Side-chain changes in an antibody against an S4 domain protein

The target was an RNA-binding S4 domain-containing protein from Hyphomicrobiales. All structures and binding outcomes here came from computation, not experiment.

Target sequence: MPGTPPPPAGAEPARQRLDKWLWFTRVVKTRSLAARLVTEGHVRVNSVRVETASKAVKPGDVVTVALERHVRVLKVLAGGERRGPAPEAQTLYEDLAPRPSPSAGADAESDADEADG

Starting antibody Fv: VH: QVQLQQSGSELVRPGASVKLSCKASGYTFTYQWIHWVKQRPGQGLEWIGTIFPGDGTTYYDEKFKNKATLTVDTSSSTAFMQLSSLTSEDSAVYFCTRDLPYGRKFYPFAYWGQGTLVTVSA VL: QAVVTQESALTTSPGETVTLTCRSSTGAITKSNSANWVQEKPDHFFTGLIGDMNNRVPGVPARFSGSLIGHKAALTITGAQTEDESVYFCALLDDKDRVFGGGTKLTVL

Backbone model:
Amino acid sequence: MPGTPPPPAGAEPARQRLDKWLWFTRVVKTRSLAARLVTEGHVRVNSVRVETASKAVKPGDVVTVALERHVRVLKVLAGGERRGPAPEAQTLYEDLAPRPSPSAGADAESDADEADG
Amino acid sequence: QVQLQQSGSELVRPGASVKLSCKASGYTFTYQWIHWVKQRPGQGLEWIGTIFPGDGTTYYDEKFKNKATLTVDTSSSTAFMQLSSLTSEDSAVYFCTRDLPYGRKFYPFAYWGQGTLVTVSA
Amino acid sequence: QAVVTQESALTTSPGETVTLTCRSSTGAITKSNSANWVQEKPDHFFTGLIGDMNNRVPGVPARFSGSLIGHKAALTITGAQTEDESVYFCALLDDKDRVFGGGTKLTVL
Repeated sequence: MPGTPPPPAGAEPARQRLDKWLWFTRVVKTRSLAARLVTEGHVRVNSVRVETASKAVKPGDVVTVALERHVRVLKVLAGGERRGPAPEAQTLYEDLAPRPSPSAGADAESDADEADG
Repeated sequence: QVQLQQSGSELVRPGASVKLSCKASGYTFTYQWIHWVKQRPGQGLEWIGTIFPGDGTTYYDEKFKNKATLTVDTSSSTAFMQLSSLTSEDSAVYFCTRDLPYGRKFYPFAYWGQGTLVTVSA
Repeated sequence: QAVVTQESALTTSPGETVTLTCRSSTGAITKSNSANWVQEKPDHFFTGLIGDMNNRVPGVPARFSGSLIGHKAALTITGAQTEDESVYFCALLDDKDRVFGGGTKLTVL
């Protein structure tokens, strides 16, 4: 199964499926959870609801994720090639709504468990 | 408890420009999209465009992309819309409105300013 | 760009249930669309009522509900009150459509 395909010559900047991107950025723990997050209406791209989890995002897009206890706002910087460690994942986006560190062990990856629940 | 306070009425001549303001309070201004909407007398609503104050990203309806320019000043939590080359077709009430993401849900157009009347009169 | 169509006017009475509808010119409205409802009260007083088909904005009275009926978005007022006499706008806000309907004037007599 191919990863993100390269763009055609003369085409727009690289695009990546929203469900993959949410998974690679570590917003969610699994790709299936990412797909559910989108299809259940918890995600907006550039202020609008997307129809399917396969809808592509591109650099410059603003992704808003409404979670149980907070909101993530992420500017897409790049598509990923894999779900790497957190420092690699953080290169894919700029956090436009940064949060203070949680005091009770919760962090950005625990939000994926909330979204699943 | 008004979260979006708009500037006062404008009486302007054809061909001029006007800059309307929308001052936000009671939430984090840079985290949420602000939309601008036009209502002509006896008419419905027209979506003009939107701006994300966190990075200044804008989207416009095609009809308004050569008419309206959306900007923000994050230090004052204020969004602006400039309307250029005014004609009588631009006489309307203009609203700012914002989305609300809350509790895993989204509420587009949840909160509205009170509107600014623009009258273009020869 | 879609044209969003609503009834131009409806009349109801206090205590009755009334349903307003919202249709898109480009196809069926589905659960994946962002259909939203906004109320305009006199003197240009606008408030959001329903987001994303059926999410009631916090603080909106429970008599207002949103749903999908067939291929249309619907706003239902269960037990209409005289203060519900207003204009109601449907709006689509998704990746293809950023458009308001023409509004429905609801009269409560």

H: and L: mark the antibody's heavy and light chains, and unprefixed residues belong to the target. Numbering is sequential along each chain.

The starting design sat across the target's strands and neighbouring loops. In CDR-H3, H:F106 lay against H42, V43, R44, T64 and A66, while H:R104 reached H42, L67 and E68. H:W33 covered N46, S47 and V62, and H:F52 met V62, V73 and L96. H:Y59 hydrogen-bonded to N46, and salt bridges joined H:D55 to K75, L:D52 to R44 and L:D95 to K55. Each mutant was compared with the baseline, the best design up to that point.

1. H:R104→K replaced a CDR-H3 arginine that rested against H42, L67 and E68, hydrogen-bonding to H42 and the L67 backbone. The predicted effect was neutral, and the baseline stayed. Lysine kept the packing and the backbone bond to H42 but lost the other hydrogen bonds. A long, positive side chain near acidic E68 may have mattered more than those bonds.

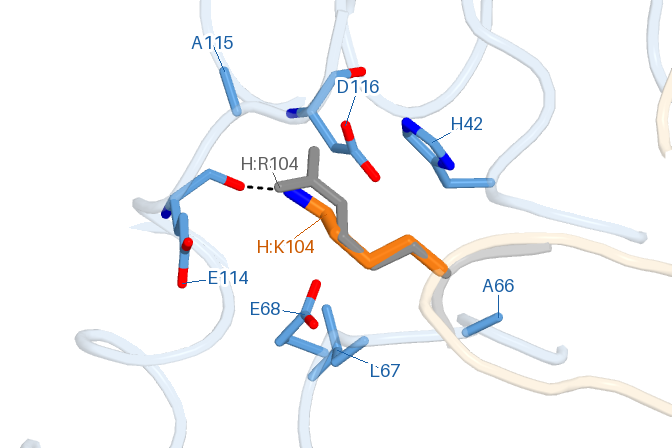
H:R104→K near H42, L67 and E68, with the old side chain gray, the new one orange and target residues blue. Here and below, any dashes link polar atoms that lie close in one sampled model; the discussion ignores those that don't recur across predictions.

2. H:R104→T/H:P108→R altered the same arginine and a CDR-H3 proline that grazed R44. The modelled interface deteriorated sharply, and no reliable pose emerged. Threonine lacks the reach and charge that lysine preserved, and the new arginine may have repelled R44, but the two effects could not be separated.

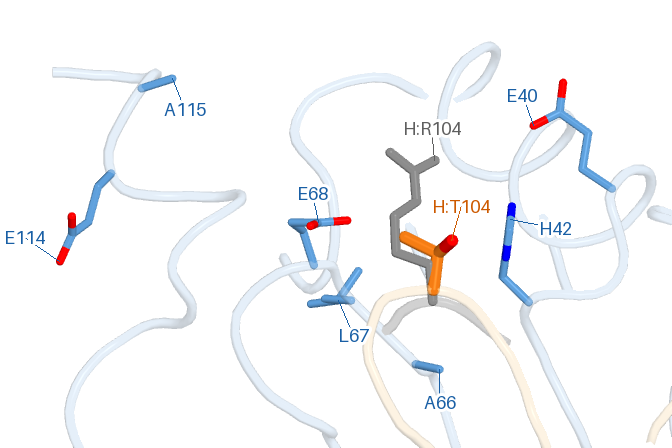
H:R104→T beside target H42, A66, L67 and E68.

3. In H:Y31→W/H:F106→N, the CDR-H1 tyrosine had leaned on A97, and the phenylalanine had covered the patch around H42, R44 and T64. The predicted effect was strongly negative, leaving the antibody's placement uncertain. Small, polar asparagine probably could not replace the ring's broad surface, though the bulkier tryptophan may have contributed.

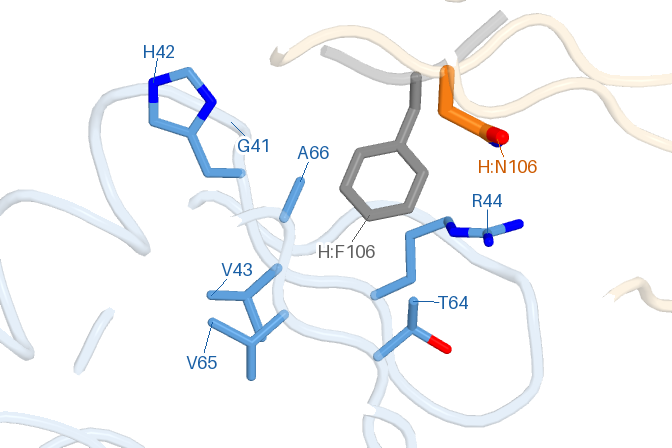
H:F106→N with target H42, V43, R44, T64 and A66.

4. H:P101→L/H:R104→I/L:L93→G changed the CDR-H3 proline against V71, the arginine beside E68 and the CDR-L3 leucine against V48. A large deterioration followed, and the model settled on no dependable pose. Isoleucine removed a charge and glycine removed a hydrophobic side chain, either of which could have been costly.

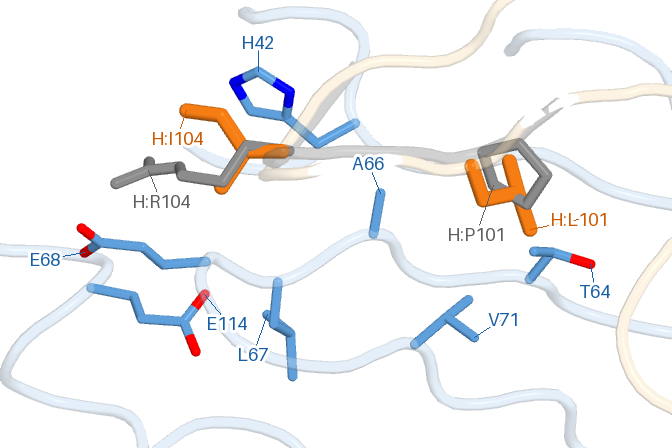
H:R104→I and H:P101→L near target H42, L67, E68 and V71.

5. H:D99→N/L:S34→F/L:K96→R involved a CDR-H3 aspartate just brushing S47, a CDR-L1 serine hydrogen-bonded to R44 and a CDR-L3 lysine at the edge of E51. The modelled interface became much poorer, with no trustworthy placement. Phenylalanine could not make the serine's hydrogen bond and may have crowded R44, while asparagine removed a negative charge facing a basic region.

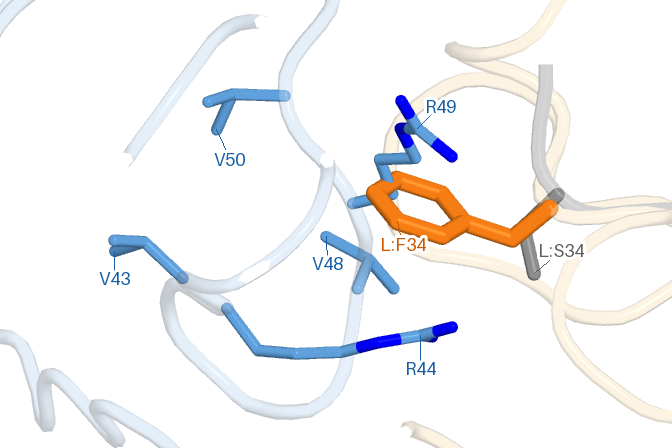
L:S34→F laid onto the baseline's pose, near target R44, V48 and R49.

6. H:P101→F/H:K105→R/L:S32→D replaced the proline against V71, a CDR-H3 lysine skimming A66 and a CDR-L1 serine skimming R49 and E51. The predicted effect was negative. The new ring reached A66, H70 and V71, and CDR-L1 gained backbone bonds to R49, but H:R104 lost L67 and H:F106 lost V43. L:D32 also sat close to the like charge of E51. Repulsion and a shifted CDR-H3 plausibly outweighed the gains.

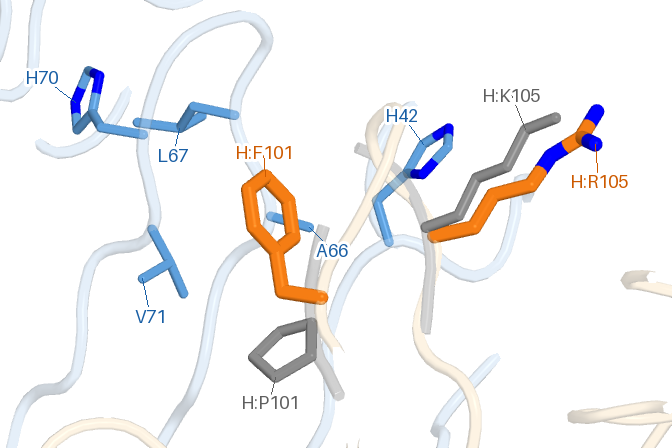
H:P101→F and H:K105→R near target H42, A66, H70 and V71.

7. H:P108→Q altered only the proline lightly touching R44. The modelled interface deteriorated greatly, and no convincing pose remained. So slight a contact did not explain the loss. The position may help shape CDR-H3, with a long side chain fitting poorly.

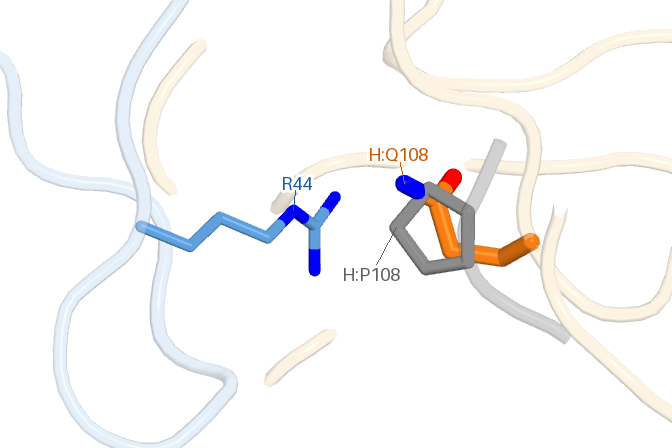
H:P108→Q beside target R44.

8. H:Q32→E added a negative charge in CDR-H1, where the glutamine had no steady target contact. The modelled interface improved, and this mutant became the baseline. Glutamate made no steady contact either, so direct interactions did not account for the gain. Longer-range attraction to basic residues such as R44 was one possibility.

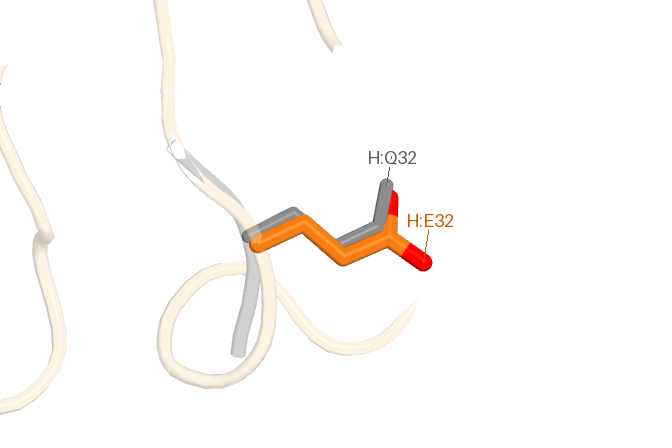
H:Q32→E, with no target residue near enough to be drawn.

9. H:Y31→V/H:F106→K removed the tyrosine, which now touched A97 and hydrogen-bonded to the P98 backbone, and the phenylalanine spanning H42 to A66. The predicted effect was heavily negative, and the pose became unreliable. Lysine would have brought positive charge next to R44, and valine could not keep the tyrosine's bond. Neither change was tested alone.

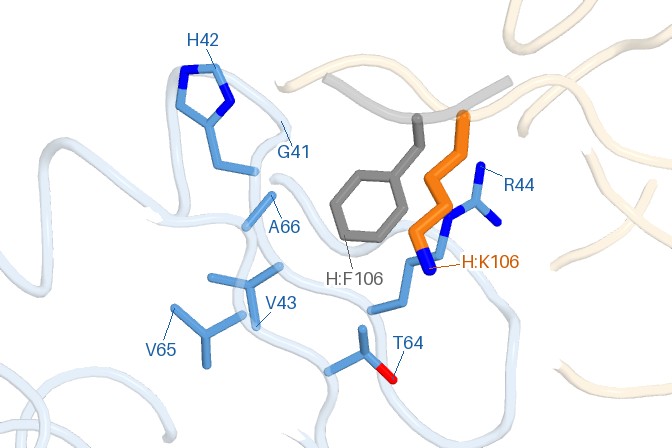
H:F106→K with target H42, V43, R44, T64 and A66.

10. H:T57→A/H:F106→V/L:D95→T changed a CDR-H2 threonine grazing V62, the same phenylalanine and the CDR-L3 aspartate paired with K55. The modelled interface deteriorated severely. Alanine still grazed V62, but valine retained only R44 from the ring's patch, and H:R104 no longer packed against H42. L:T95 merely brushed V48, R49 and V50, without a salt bridge. Lost surface and lost charge pairing probably both counted.

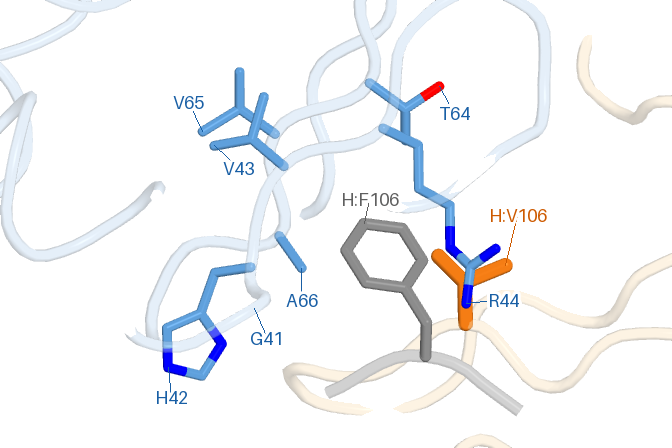
H:F106→V with target H42, V43, R44, T64 and A66.

11. H:F52→I/H:D55→E/H:G103→D covered the CDR-H2 ring against V62, V73 and L96, the nearby aspartate touching L96 and paired with K75, and a CDR-H3 glycine close to L67 and E68. The predicted effect was negative. Glutamate preserved the salt bridge, but isoleucine scarcely reached the hydrophobic patch, and H:Y31 lost its bond to P98. Thinner packing was a likely cause, perhaps compounded by placing aspartate near E68.

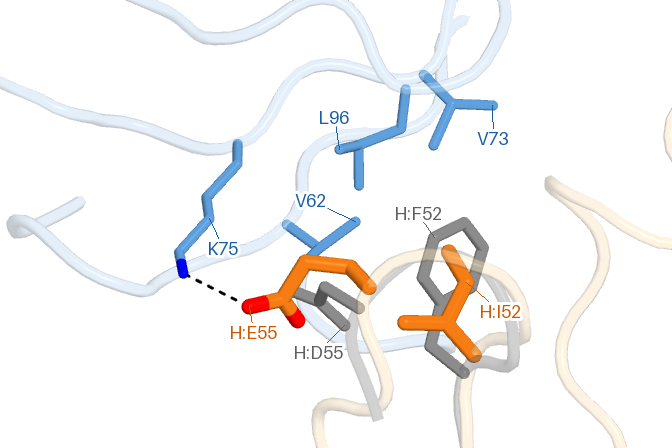
H:D55→E and H:F52→I near target V62, V73, K75 and L96.

12. H:Y31→N/H:Y102→S/H:K105→V replaced the tyrosine at A97 and P98, a CDR-H3 tyrosine with no steady contact and the lysine skimming A66. The modelled interface deteriorated. Asparagine still touched A97 but lacked the bond to P98, while the other two positions remained peripheral. That lost bond, or altered support within CDR-H3, may have outweighed a new backbone bond from L:K31 to R49.

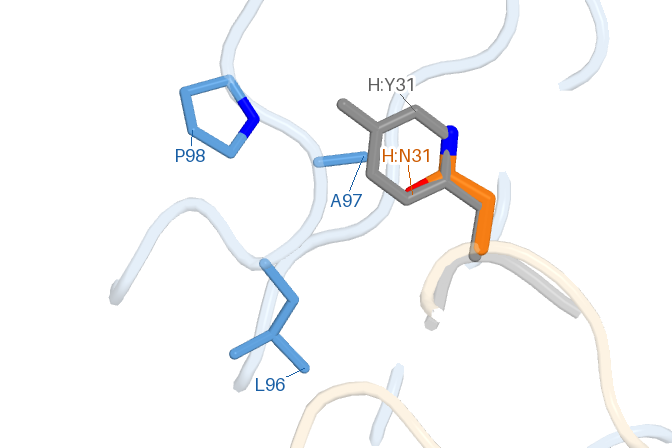
H:Y31→N beside target L96, A97 and P98.

13. H:P108→N/L:A35→V changed the proline, by now resting on R44, and a CDR-L1 alanine with no steady target contact. The predicted effect was positive, and both changes entered the baseline. Asparagine hydrogen-bonded to the S47 backbone, and the backbones of L:K31 and L:N33 bonded to R49, although L:D52 lost its salt bridge with R44. The shorter amide may have fitted where glutamine had not. However, the baseline had changed since then, and valine, though making no steady contact, could have helped indirectly.

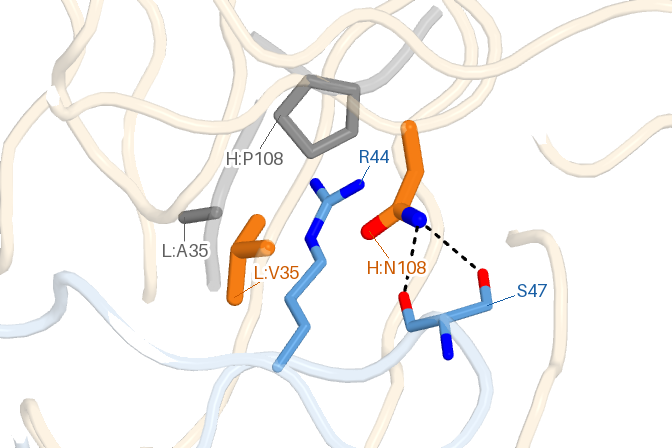
H:P108→N and L:A35→V near target R44 and S47.

14. H:Y107→F removed the hydroxyl from a CDR-H3 tyrosine that only brushed R44. The modelled interface deteriorated markedly. Phenylalanine made no steady target contact, and packing was lost between H:P101 and V71, H:R104 and L67, and L:L93 and V48. Such scattered losses suggested that the hydroxyl helped hold the binding loops in position.

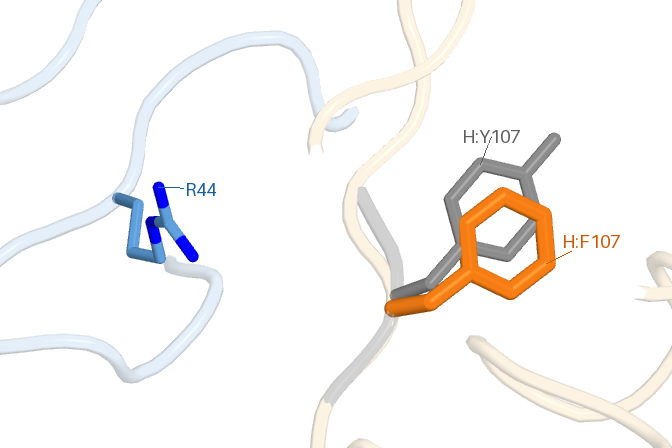
H:Y107→F beside target R44.

15. H:T57→S/H:P101→I/L:K96→R replaced the threonine grazing G60, V62 and K75, the proline against V71 and a lysine that now had no steady contact. The modelled interface improved, and all three changes were kept. Isoleucine packed against both V71 and R44, while the other two positions stayed peripheral. H:R104 gained a bond to the A66 backbone, H:F106 exchanged A66 for R49, and H:D99 lost a salt bridge it had formed with R44. Better filling by isoleucine was plausible but was not isolated. L:K96→R had also appeared in mutant 5, so it was not harmful in every setting.

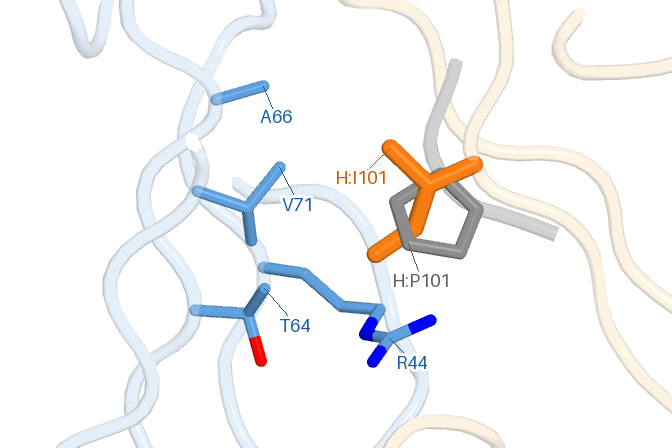
H:P101→I near target R44, T64, A66 and V71.

Mutant 15 was the best design overall, with a confidently modelled interface predicted to be far better than the starting one. It carried H:Q32→E/H:T57→S/H:P101→I/H:P108→N/L:A35→V/L:K96→R. In this model, salt bridges joined H:E32 to R44, H:R104 to E68 and L:D52 to R49.

Final sequence: VH: QVQLQQSGSELVRPGASVKLSCKASGYTFTYEWIHWVKQRPGQGLEWIGTIFPGDGSTYYDEKFKNKATLTVDTSSSTAFMQLSSLTSEDSAVYFCTRDLIYGRKFYNFAYWGQGTLVTVSA VL: QAVVTQESALTTSPGETVTLTCRSSTGAITKSNSVNWVQEKPDHFFTGLIGDMNNRVPGVPARFSGSLIGHKAALTITGAQTEDESVYFCALLDDRDRVFGGGTKLTVL

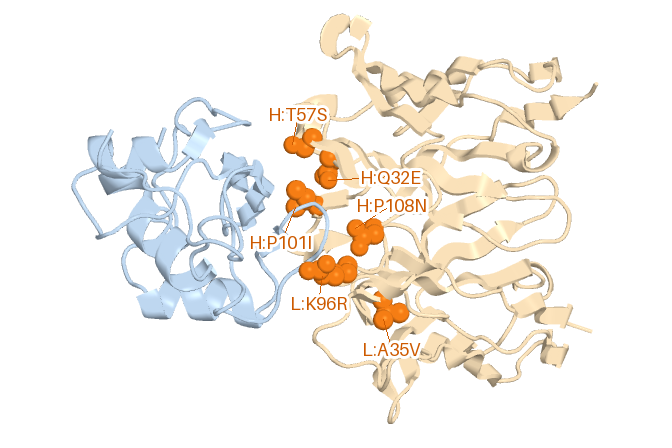
The final complex, with the target pale blue, the antibody pale orange and changed side chains as orange spheres.

For this target, the predictions favored broad aromatic packing, with H:F106 over H42, V43, R44 and T64, and H:F52 over V62, V73 and L96. H:W33 and H:Y59 stayed beside N46 throughout but were never varied. The predictions also favored a long, positive residue at H:104 near E68, and acidic partners for the basic surface: H:E32 for R44, H:D55 for K75, L:D52 for R49 and L:D95 for K55. Isoleucine at H:101 and asparagine at H:108 suited the best model, each having arrived with other changes.

The clearest things to avoid, each tested alone, were glutamine at H:108 and loss of the H:Y107 hydroxyl. Combined changes also argued against replacing H:Y31, H:F52 or H:F106, shortening H:R104, putting bulk at L:34, or placing acids beside E51 and E68.